Engineer: The target is a bacterial protein containing a trigger factor C-terminal domain. Its site is a largely helical surface bordered by loops, and the binder is a 94-residue minibinder.

Target sequence: MNDNNLTIPAEVQTFLEGMLQDAGMNLADDDMKTEMVKELYLRLDAYITSVVATALPQKHLDEFIKMNEEKRSREEVEQFLQDNMPHSKEVFAKAFSDFRSLYLGNVKKARDGAN

Starting binder: DKEDFRFLSNLAEKDPEAAKILISALKELVKAANKSKDEQIKVAEEQIDKLSKSDNPYVRKAADFFRRLLEKYKDNIDQFLAVVEFFYIQYTNQ

This is the structural model for those sequences.
């Protein structure tokens, strides 16, 4: 699946759209909003991958990397992490919250720094 | 449009010098958010024109994208500026 045909889980799409709205980036154009959400999803995925790579026991890291390269289903990856990463639900919840906080903080910094 | 958006999203990785030129232009547009809508359009046109004259072909490609975007949103400049800010944040805060 190439990047133009990404399927974003509905809950994640709602999360990312809410992030854009809270940042004040309210777009009426569904096509442009869609592309912005897709880019944020790719950045979120990379962020979560780095968080998981830190939290996952080293003996499981190669398999996690392989699963991402093979673009295994989200359900398969989630099951693998539930089985092999301590406190996986808490790790995910914190990662989403931290990503949001970082993004909104970066928006504030960009606006303050441009002045 | 989709292909050009993806190109811009990856620009800092592909040509960091082009991204630096864009950062300077996009920063002027972010600064213009406190100005009148007519002044915002004027700043946008000036920055896009500067980018279109760059010796860097990736910067000229980015200028084409922002010109089409400005034309699309000229009756609602706030939406143009939202997209500008989106890329500015991405380029400056990786």
């Amino acid at each position: 699946m190439n990047d133009n045909n990404l399927t974003i889980p509905a809950e994640v799409q709602t999360f990312l759209e809410g992030m854009l709205q809270d940042a004040g980036m309210n777009l009426a154009d569904d096509d442009m909003k869609t592309e912005m959400v897709k880019e944020l999803y790719l950045r979120l995925d990379a962020y979560i991958t780095s968080v998981v790579a830190t939290a996952l026991p080293q003996k499981h890291l190669d398999e996690f990397i392989k699963m991402n390269e093979e673009k295994r289903s989200r359900e398969e990856v989630e099951q693998f992490l539930q089985d092999n990463m301590p406190h996986s639900k808490e790790v995910f919840a914190k990662a989403f919250s931290d990503f949001r906080s970082l993004y909104l903080g970066n928006v504030k910094k960009a606006r303050d720094g441009a002045n | 449009d989709k292909e050009d958006f993806r190109f811009l999203s990856n620009l800092a990785e592909k040509d960091p010098e082009a991204a630096k030129i864009l950062i300077s232009a996009l920063k002027e547009l972010v600064k213009a958010a406190n100005k009148s809508k007519d002044e915002q359009i004027k700043v946008a046109e000036e920055q896009i024109d500067k980018l279109s004259k760059s010796d860097n072909p990736y910067v000229r490609k980015a200028a084409d994208f922002f010109r089409r975007l400005l034309e699309k949103y000229k009756d609602n400049i706030d939406q143009f500026l939202a997209v500008v800010e989106f890329f500015y944040i991405q380029y400056t805060n990786q």

Analyst: Every structure and binding effect here is a computed prediction, not a measurement. At the start, binder F5 and F86 cover a hydrophobic patch around target M25, M32 and M36, edged by acidic D29, E35 and E39. Binder Y88 and I89 meet a helix carrying target V107 and A110. Each variant adds substitutions to the reference, the best binder so far.

Engineer: Does V30M/N34L/A82Y/F86K reduce binding to the target?

Analyst: Yes, predicted binding falls sharply, and no reliable pose emerges. Binder F86 normally nestles among target L20, M25, M36 and L40. Burying a charged lysine there is probably costly, though the other substitutions may contribute.

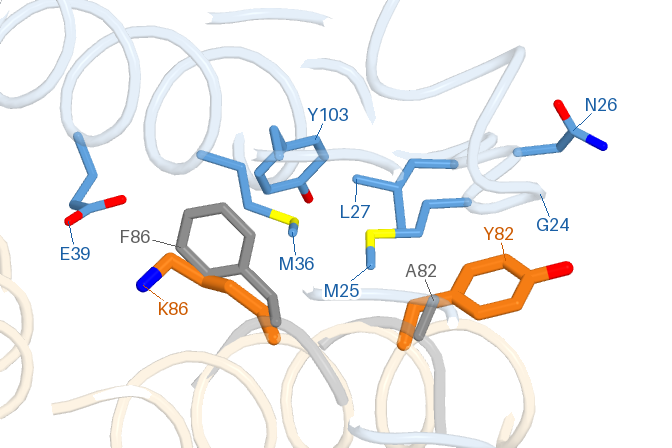
F86K and A82Y near target M25, L27, M36 and E39, with old side chains gray, new ones orange and target residues blue. Each close-up shows one of several predicted models, with close polar atoms joined by dashes; the discussion ignores those that don't recur across predictions.

Engineer: Is F5N/R6Q/I89D/N93H better, worse or the same as the reference?

Analyst: Much worse, by prediction. Binder N5 loses target M32 and M36, and Q6 loses the salt bridge to target D3. Binder D89 pairs with target R43 but leaves V107. A new charge pair apparently cannot make up for these losses.

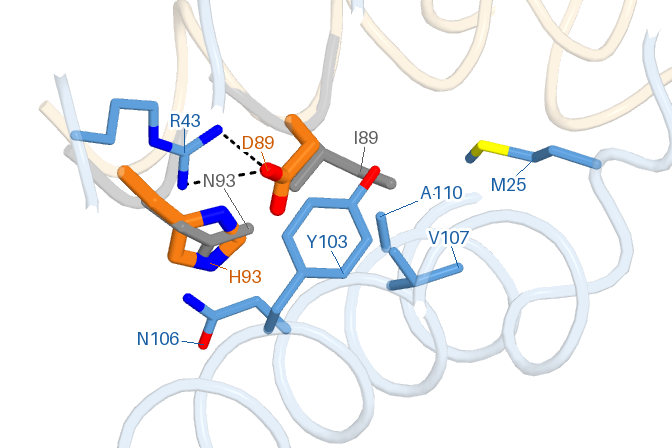
I89D and N93H beside target R43, Y103, N106 and V107.

Engineer: Does L69R/Y73N/Q79K/Q90K leave the target bound more firmly?

Analyst: Yes, more firmly in the model, and this variant becomes the reference. Binder R69 forms salt bridges with target D29 and D31 and rests against M32, which leucine only grazes. Binder K90 adds a bridge to target E39. Binder N73 keeps the hydrogen bond to target D29, while binder K79 loosens contact with target L27 and A28. Matching the acidic rim with positive charge plausibly explains the gain.

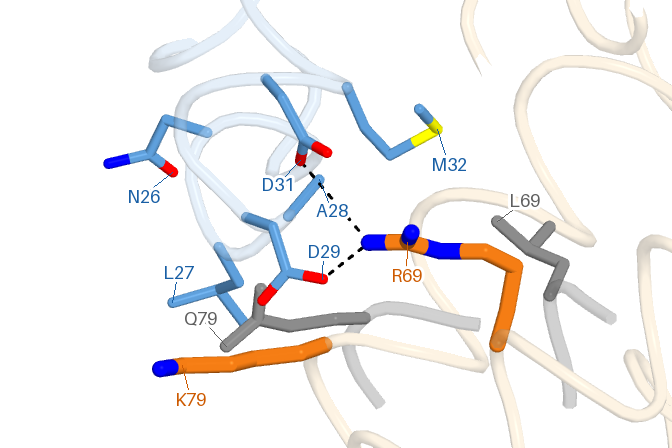
Q79K and L69R beside target L27, A28, D29, D31 and M32.

Engineer: For F5N/A82Y/V83W/Y88I, which way does binding move?

Analyst: Steeply downward in the prediction, with no dependable pose. Binder A82 and V83 fit against the target's methionine patch, so large rings may crowd it, just as F5N takes away a ring that fits.

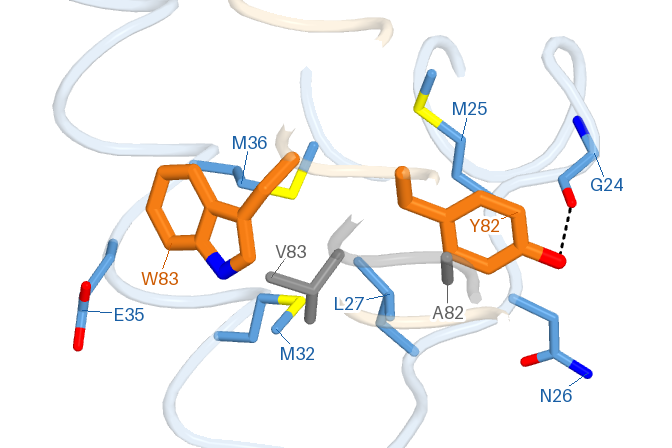
A82Y and V83W near target M25, L27, M32 and M36.

Engineer: Up, down or flat: how does F5L/R6H/K72R/I89L affect binding?

Analyst: Down, by a large computed margin. Binder L5 misses target M36, H6 drops the bridge to target E35, and L89 shifts from target M25 and A110 toward Y103. Binder R72 gains a bridge to target D29, but side-chain shape seems to matter more.

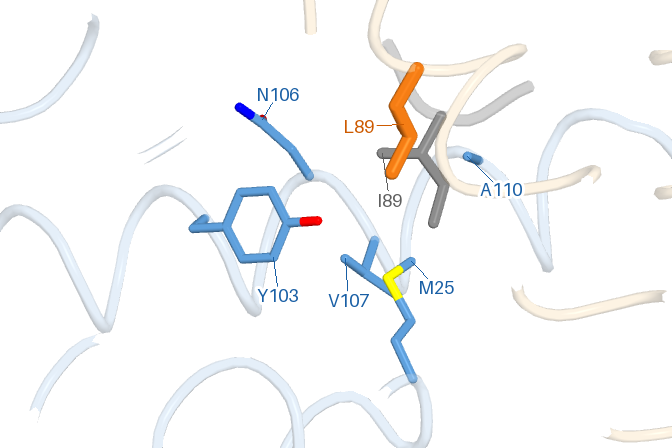
I89L among target M25, Y103, V107 and A110.

Engineer: Before I order E13K/F87L/I89V, does it hurt binding?

Analyst: No, it is predicted to be essentially neutral, so the reference stays. Binder positions 13 and 87 have no lasting target contact before or after. Binder V89 retains target M25 and V107, which may be the contacts that count at that position.

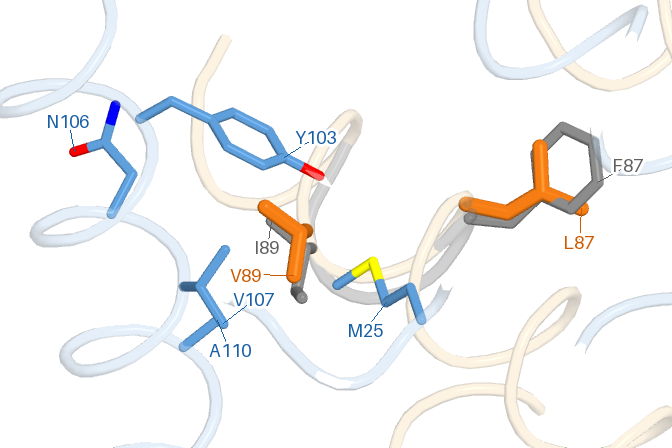
I89V and F87L, with target M25, V107 and A110.

Engineer: Does D1P/F5I/N10R/I89L reduce binding?

Analyst: Yes, modelled binding drops greatly. Binder I5 fails to reach target M36, and L89 again leans toward target Y103. Binder P1 picks up target D31, while binder R10 finds no partner. Hydrophobicity alone seems insufficient at position 5, position 89 or both.

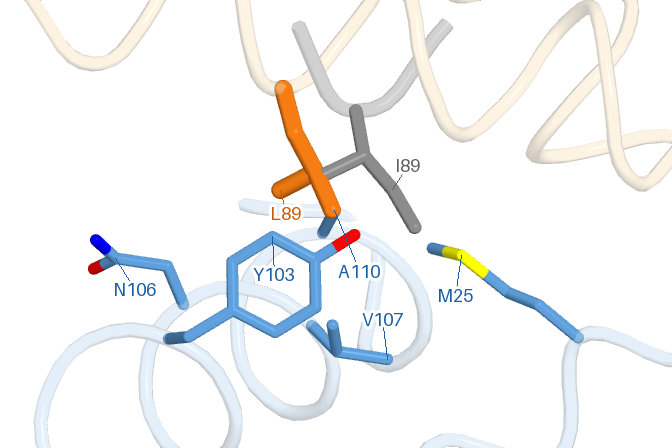
I89L beside target M25, Y103, N106 and V107.

Engineer: Is N10L/N73R/D78L/T92W better, worse or the same?

Analyst: About the same in the prediction, and it is not kept. Binder R73 turns the hydrogen bond with target D29 into a salt bridge, and binder W92 lies against target K109 and A110. The contacts do not explain why these additions bring no gain.

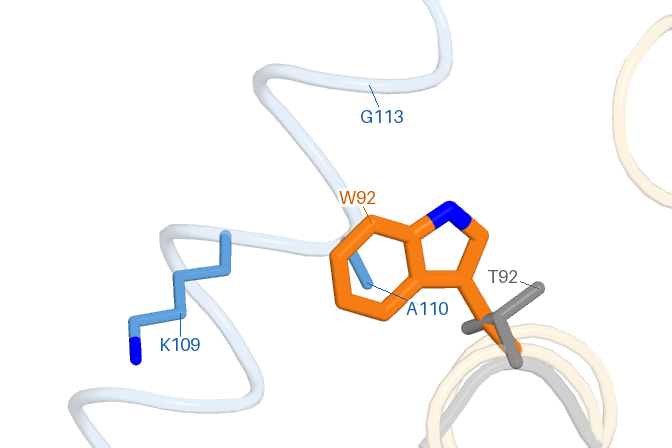
T92W beside target K109, A110 and G113.

Engineer: I'm curious whether F5L/S9G/N73G/A82T holds the target more firmly.

Analyst: No, far less firmly, as computed. Binder L5 again lacks target M36, G73 cannot keep the side-chain bond to target D29, and T82 loses target A28. Both glycines also fall in binder helices, which they may destabilize.

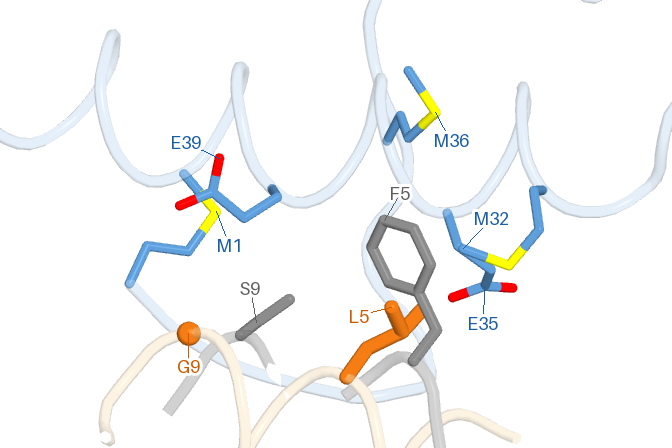
F5L and S9G near target M32, E35, M36 and E39.

Engineer: For D1L/R6E/R69E, what is the direction of any change?

Analyst: Downward: predicted binding deteriorates. Reversing both binder arginines' charges removes their bridges to target E35, D29 and D31. Binder L1 adds packing, and binder K72 and K79 take up target D29, which may cushion the loss.

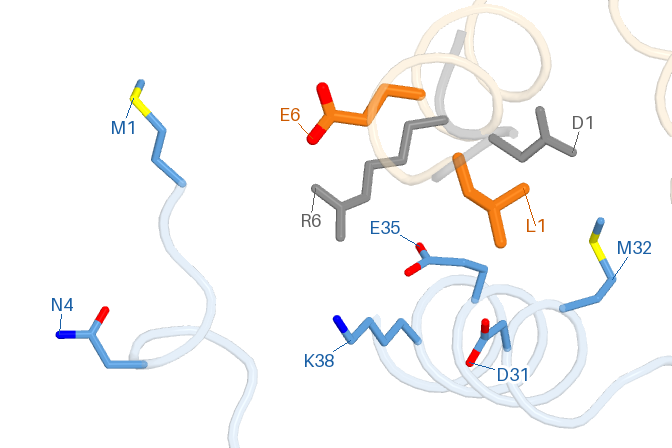
R6E and D1L near target D31, M32, E35 and K38.

Engineer: Up, down or flat for R6D/K31Q/R69H/I89M?

Analyst: Far down, the model says. Binder D6 puts negative charge beside target E35, and binder H69 keeps target M32 but neither salt bridge. Binder M89 trades target M25 and A110 for Y103. Both charge matching and fit probably suffer.

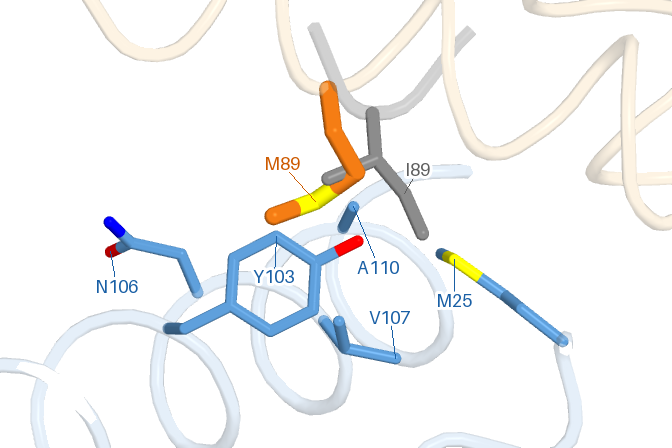
I89M among target M25, Y103, V107 and A110.

Engineer: Before F5Y/F86Y/I89V goes on the order sheet, does it hurt binding?

Analyst: Yes, binding is expected to suffer badly. Both binder tyrosines hydrogen-bond to target E39, but Y86 loses target L40. Since I89V also appears in a neutral variant, the hydroxyls are the likelier cause, perhaps because polar groups sit poorly in this greasy patch.

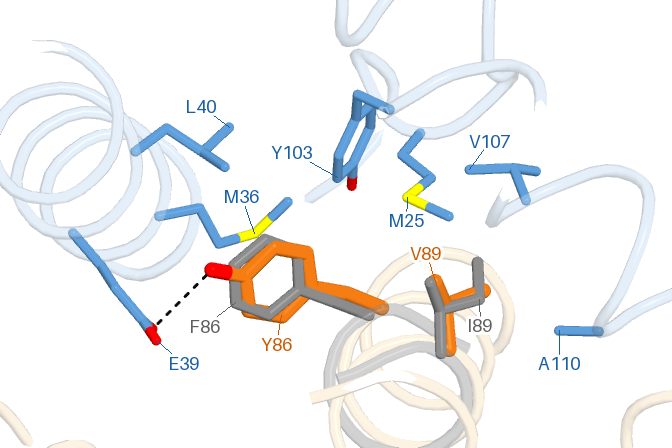
F86Y and I89V beside target M25, M36, E39, L40 and V107.

Engineer: Does F5K/R6Y/Y88L/K90L reduce binding?

Analyst: Yes, the predicted reduction is large. Binder K5 abandons target M32 and M36, and binder L88 lets go of target A110 and A114. The bridges from binder positions 6 and 90 to target E35 and E39 vanish too, so the blame cannot be placed on one substitution.

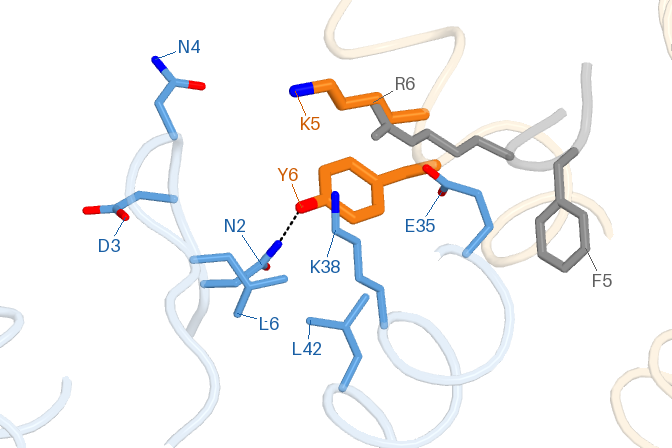
R6Y and F5K near target N2, D3, E35 and K38.

Engineer: Is N34H/K79S/E85R/F86L better, worse or the same?

Analyst: Far worse as modelled, with no trustworthy placement. Binder E85 normally pairs with target R111, which an arginine would likely repel. Leucine at binder position 86 may also underfill the space between target M25, M36 and L40.

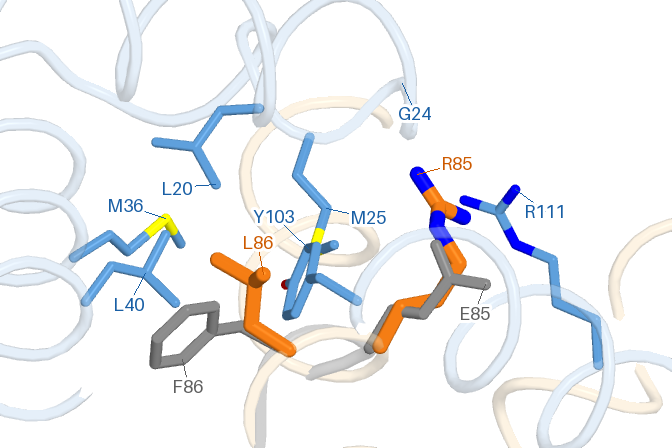
F86L and E85R laid onto the earlier design's pose, near target M25, M36, L40 and R111.

Engineer: Does N10E/N73W/Y88L grip the target more firmly than the reference?

Analyst: No, the predicted grip is much weaker. Binder W73 exchanges the bond to target D29 for contact with M32, and binder R69 loses both bridges, perhaps displaced by the bulky ring. Binder L88 reaches target A110 but no longer A114.

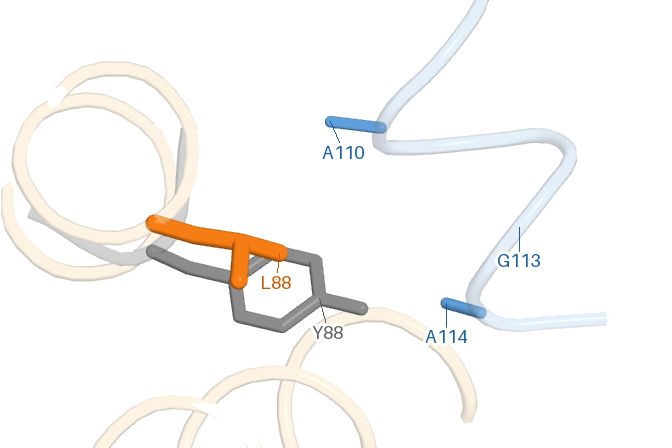
Y88L beside target A110, G113 and A114.

Engineer: Which direction does binding take with F5H/K31F/F65R/N73D?

Analyst: Sharply downward by prediction, and the pose is too uncertain to read. In the reference, binder F5 and F65 both touch target M32, so polar replacements probably weaken that cluster. Binder D73 could also repel target D29.

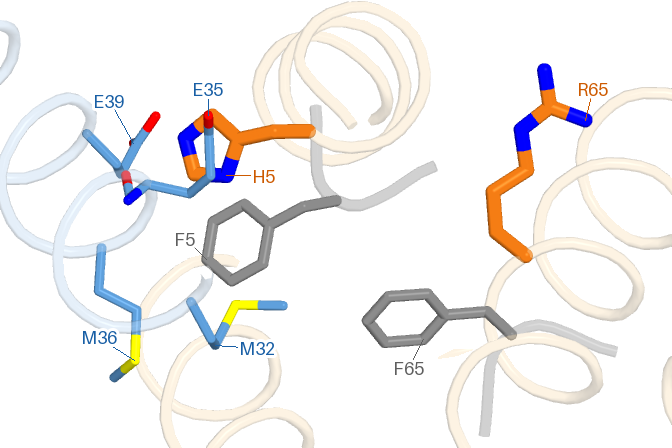
F5H and F65R near target M32, E35, M36 and E39.

Engineer: Up, down or flat for N34G/I89V/T92V?

Analyst: Up in the prediction, making this the new reference. Binder V92 settles onto target A110, which threonine only brushes, and binder V89 holds target M25, V107 and A110. Binder G34, in a loop, has no stable target contact. Swapping a hydroxyl for a methyl plausibly suits the alanine surface, but no variant isolates T92V. Binder K79 also gains a bridge to target D29.

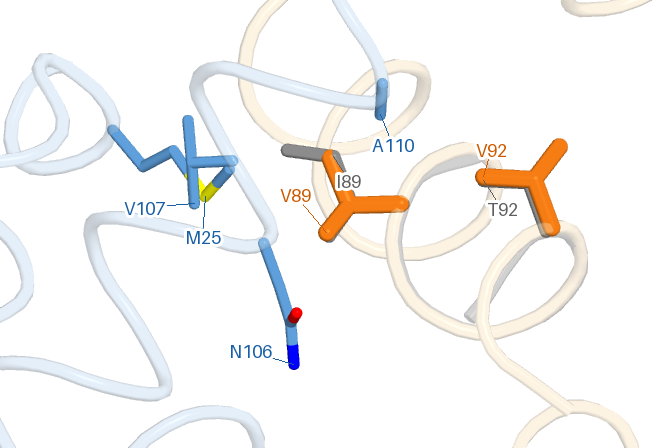
I89V and T92V beside target M25, N106, V107 and A110.

Engineer: Before I order R6L/K27P/V89F/K90G, does it hurt binding?

Analyst: Yes, computed binding suffers heavily. Binder L6 and G90 give up the bridges to target E35 and E39, and binder P27 loses target A114. Proline and glycine may also disrupt their helices. Binder F89 keeps valine's partners, so its role is unclear.

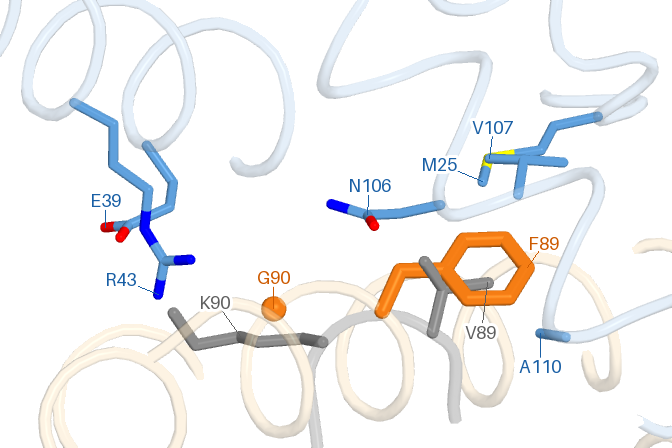
V89F and K90G near target M25, E39, R43 and V107.

Engineer: Does F5R/R6I/R69Q/E85R reduce binding?

Analyst: Yes, severely in the model. Binder R5 takes over the bridge to target E35 but leaves M32 and M36. Binder Q69 loses the bridges to target D29 and D31, and binder R85 faces the like charge of target R111. Positive charge apparently helps only in the right places.

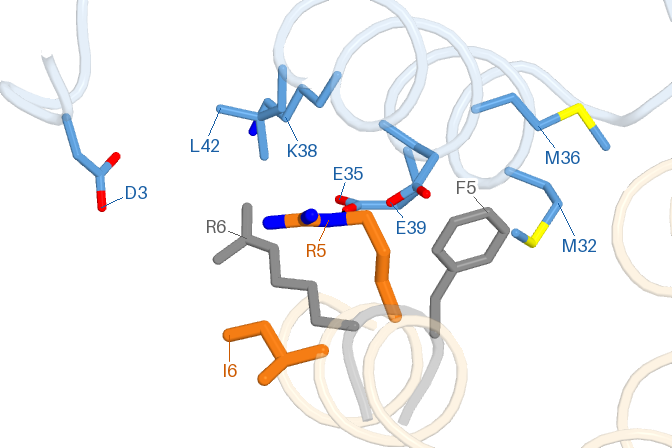
F5R and R6I near target M32, E35, M36 and K38.

Engineer: Which design comes out best overall?

Analyst: The one carrying L69R/Y73N/Q79K/Q90K plus N34G/I89V/T92V. It is predicted to bind far better than the start, with a confidently modelled interface.

Final binder: DKEDFRFLSNLAEKDPEAAKILISALKELVKAAGKSKDEQIKVAEEQIDKLSKSDNPYVRKAADFFRRRLEKNKDNIDKFLAVVEFFYVKYVNQ

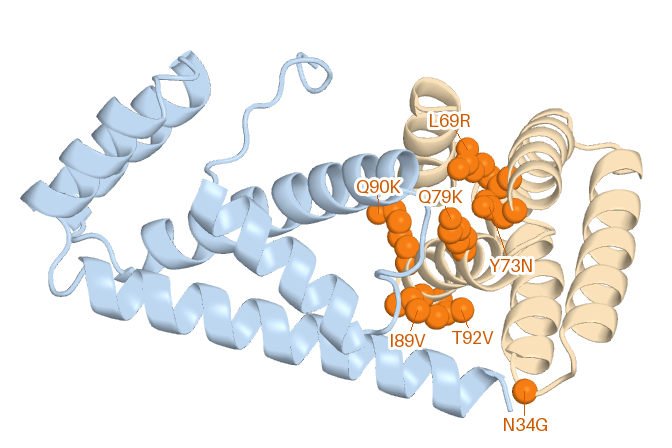
The whole final complex, target pale blue and binder pale orange, with side chains that differ from the start as orange spheres.

Engineer: What does this target want from a binder?

Analyst: The predictions favor a closely fitted hydrophobic center with matched charges around it, though substitutions come in groups, so individual roles are inferred. Phenylalanines at binder positions 5 and 86 cover the target's M25, M32 and M36 patch, supported by binder F65 and compact A82 and V83. Against the target's V107 to A114 stretch, they favor binder Y88, valine or isoleucine at 89, and valine at 92.

Around the rim, they favor binder R6 facing target E35, binder R69 facing target D29 and D31, and binder K90 facing target E39. Binder N73 and K79 also engage target D29, while target R111 calls for acidic binder E85.

They argue against polar or aliphatic replacements for the central phenylalanines, even tyrosine, and against bulky rings at binder positions 82 and 83, reversed rim charges, and glycine or proline in the contacting helices.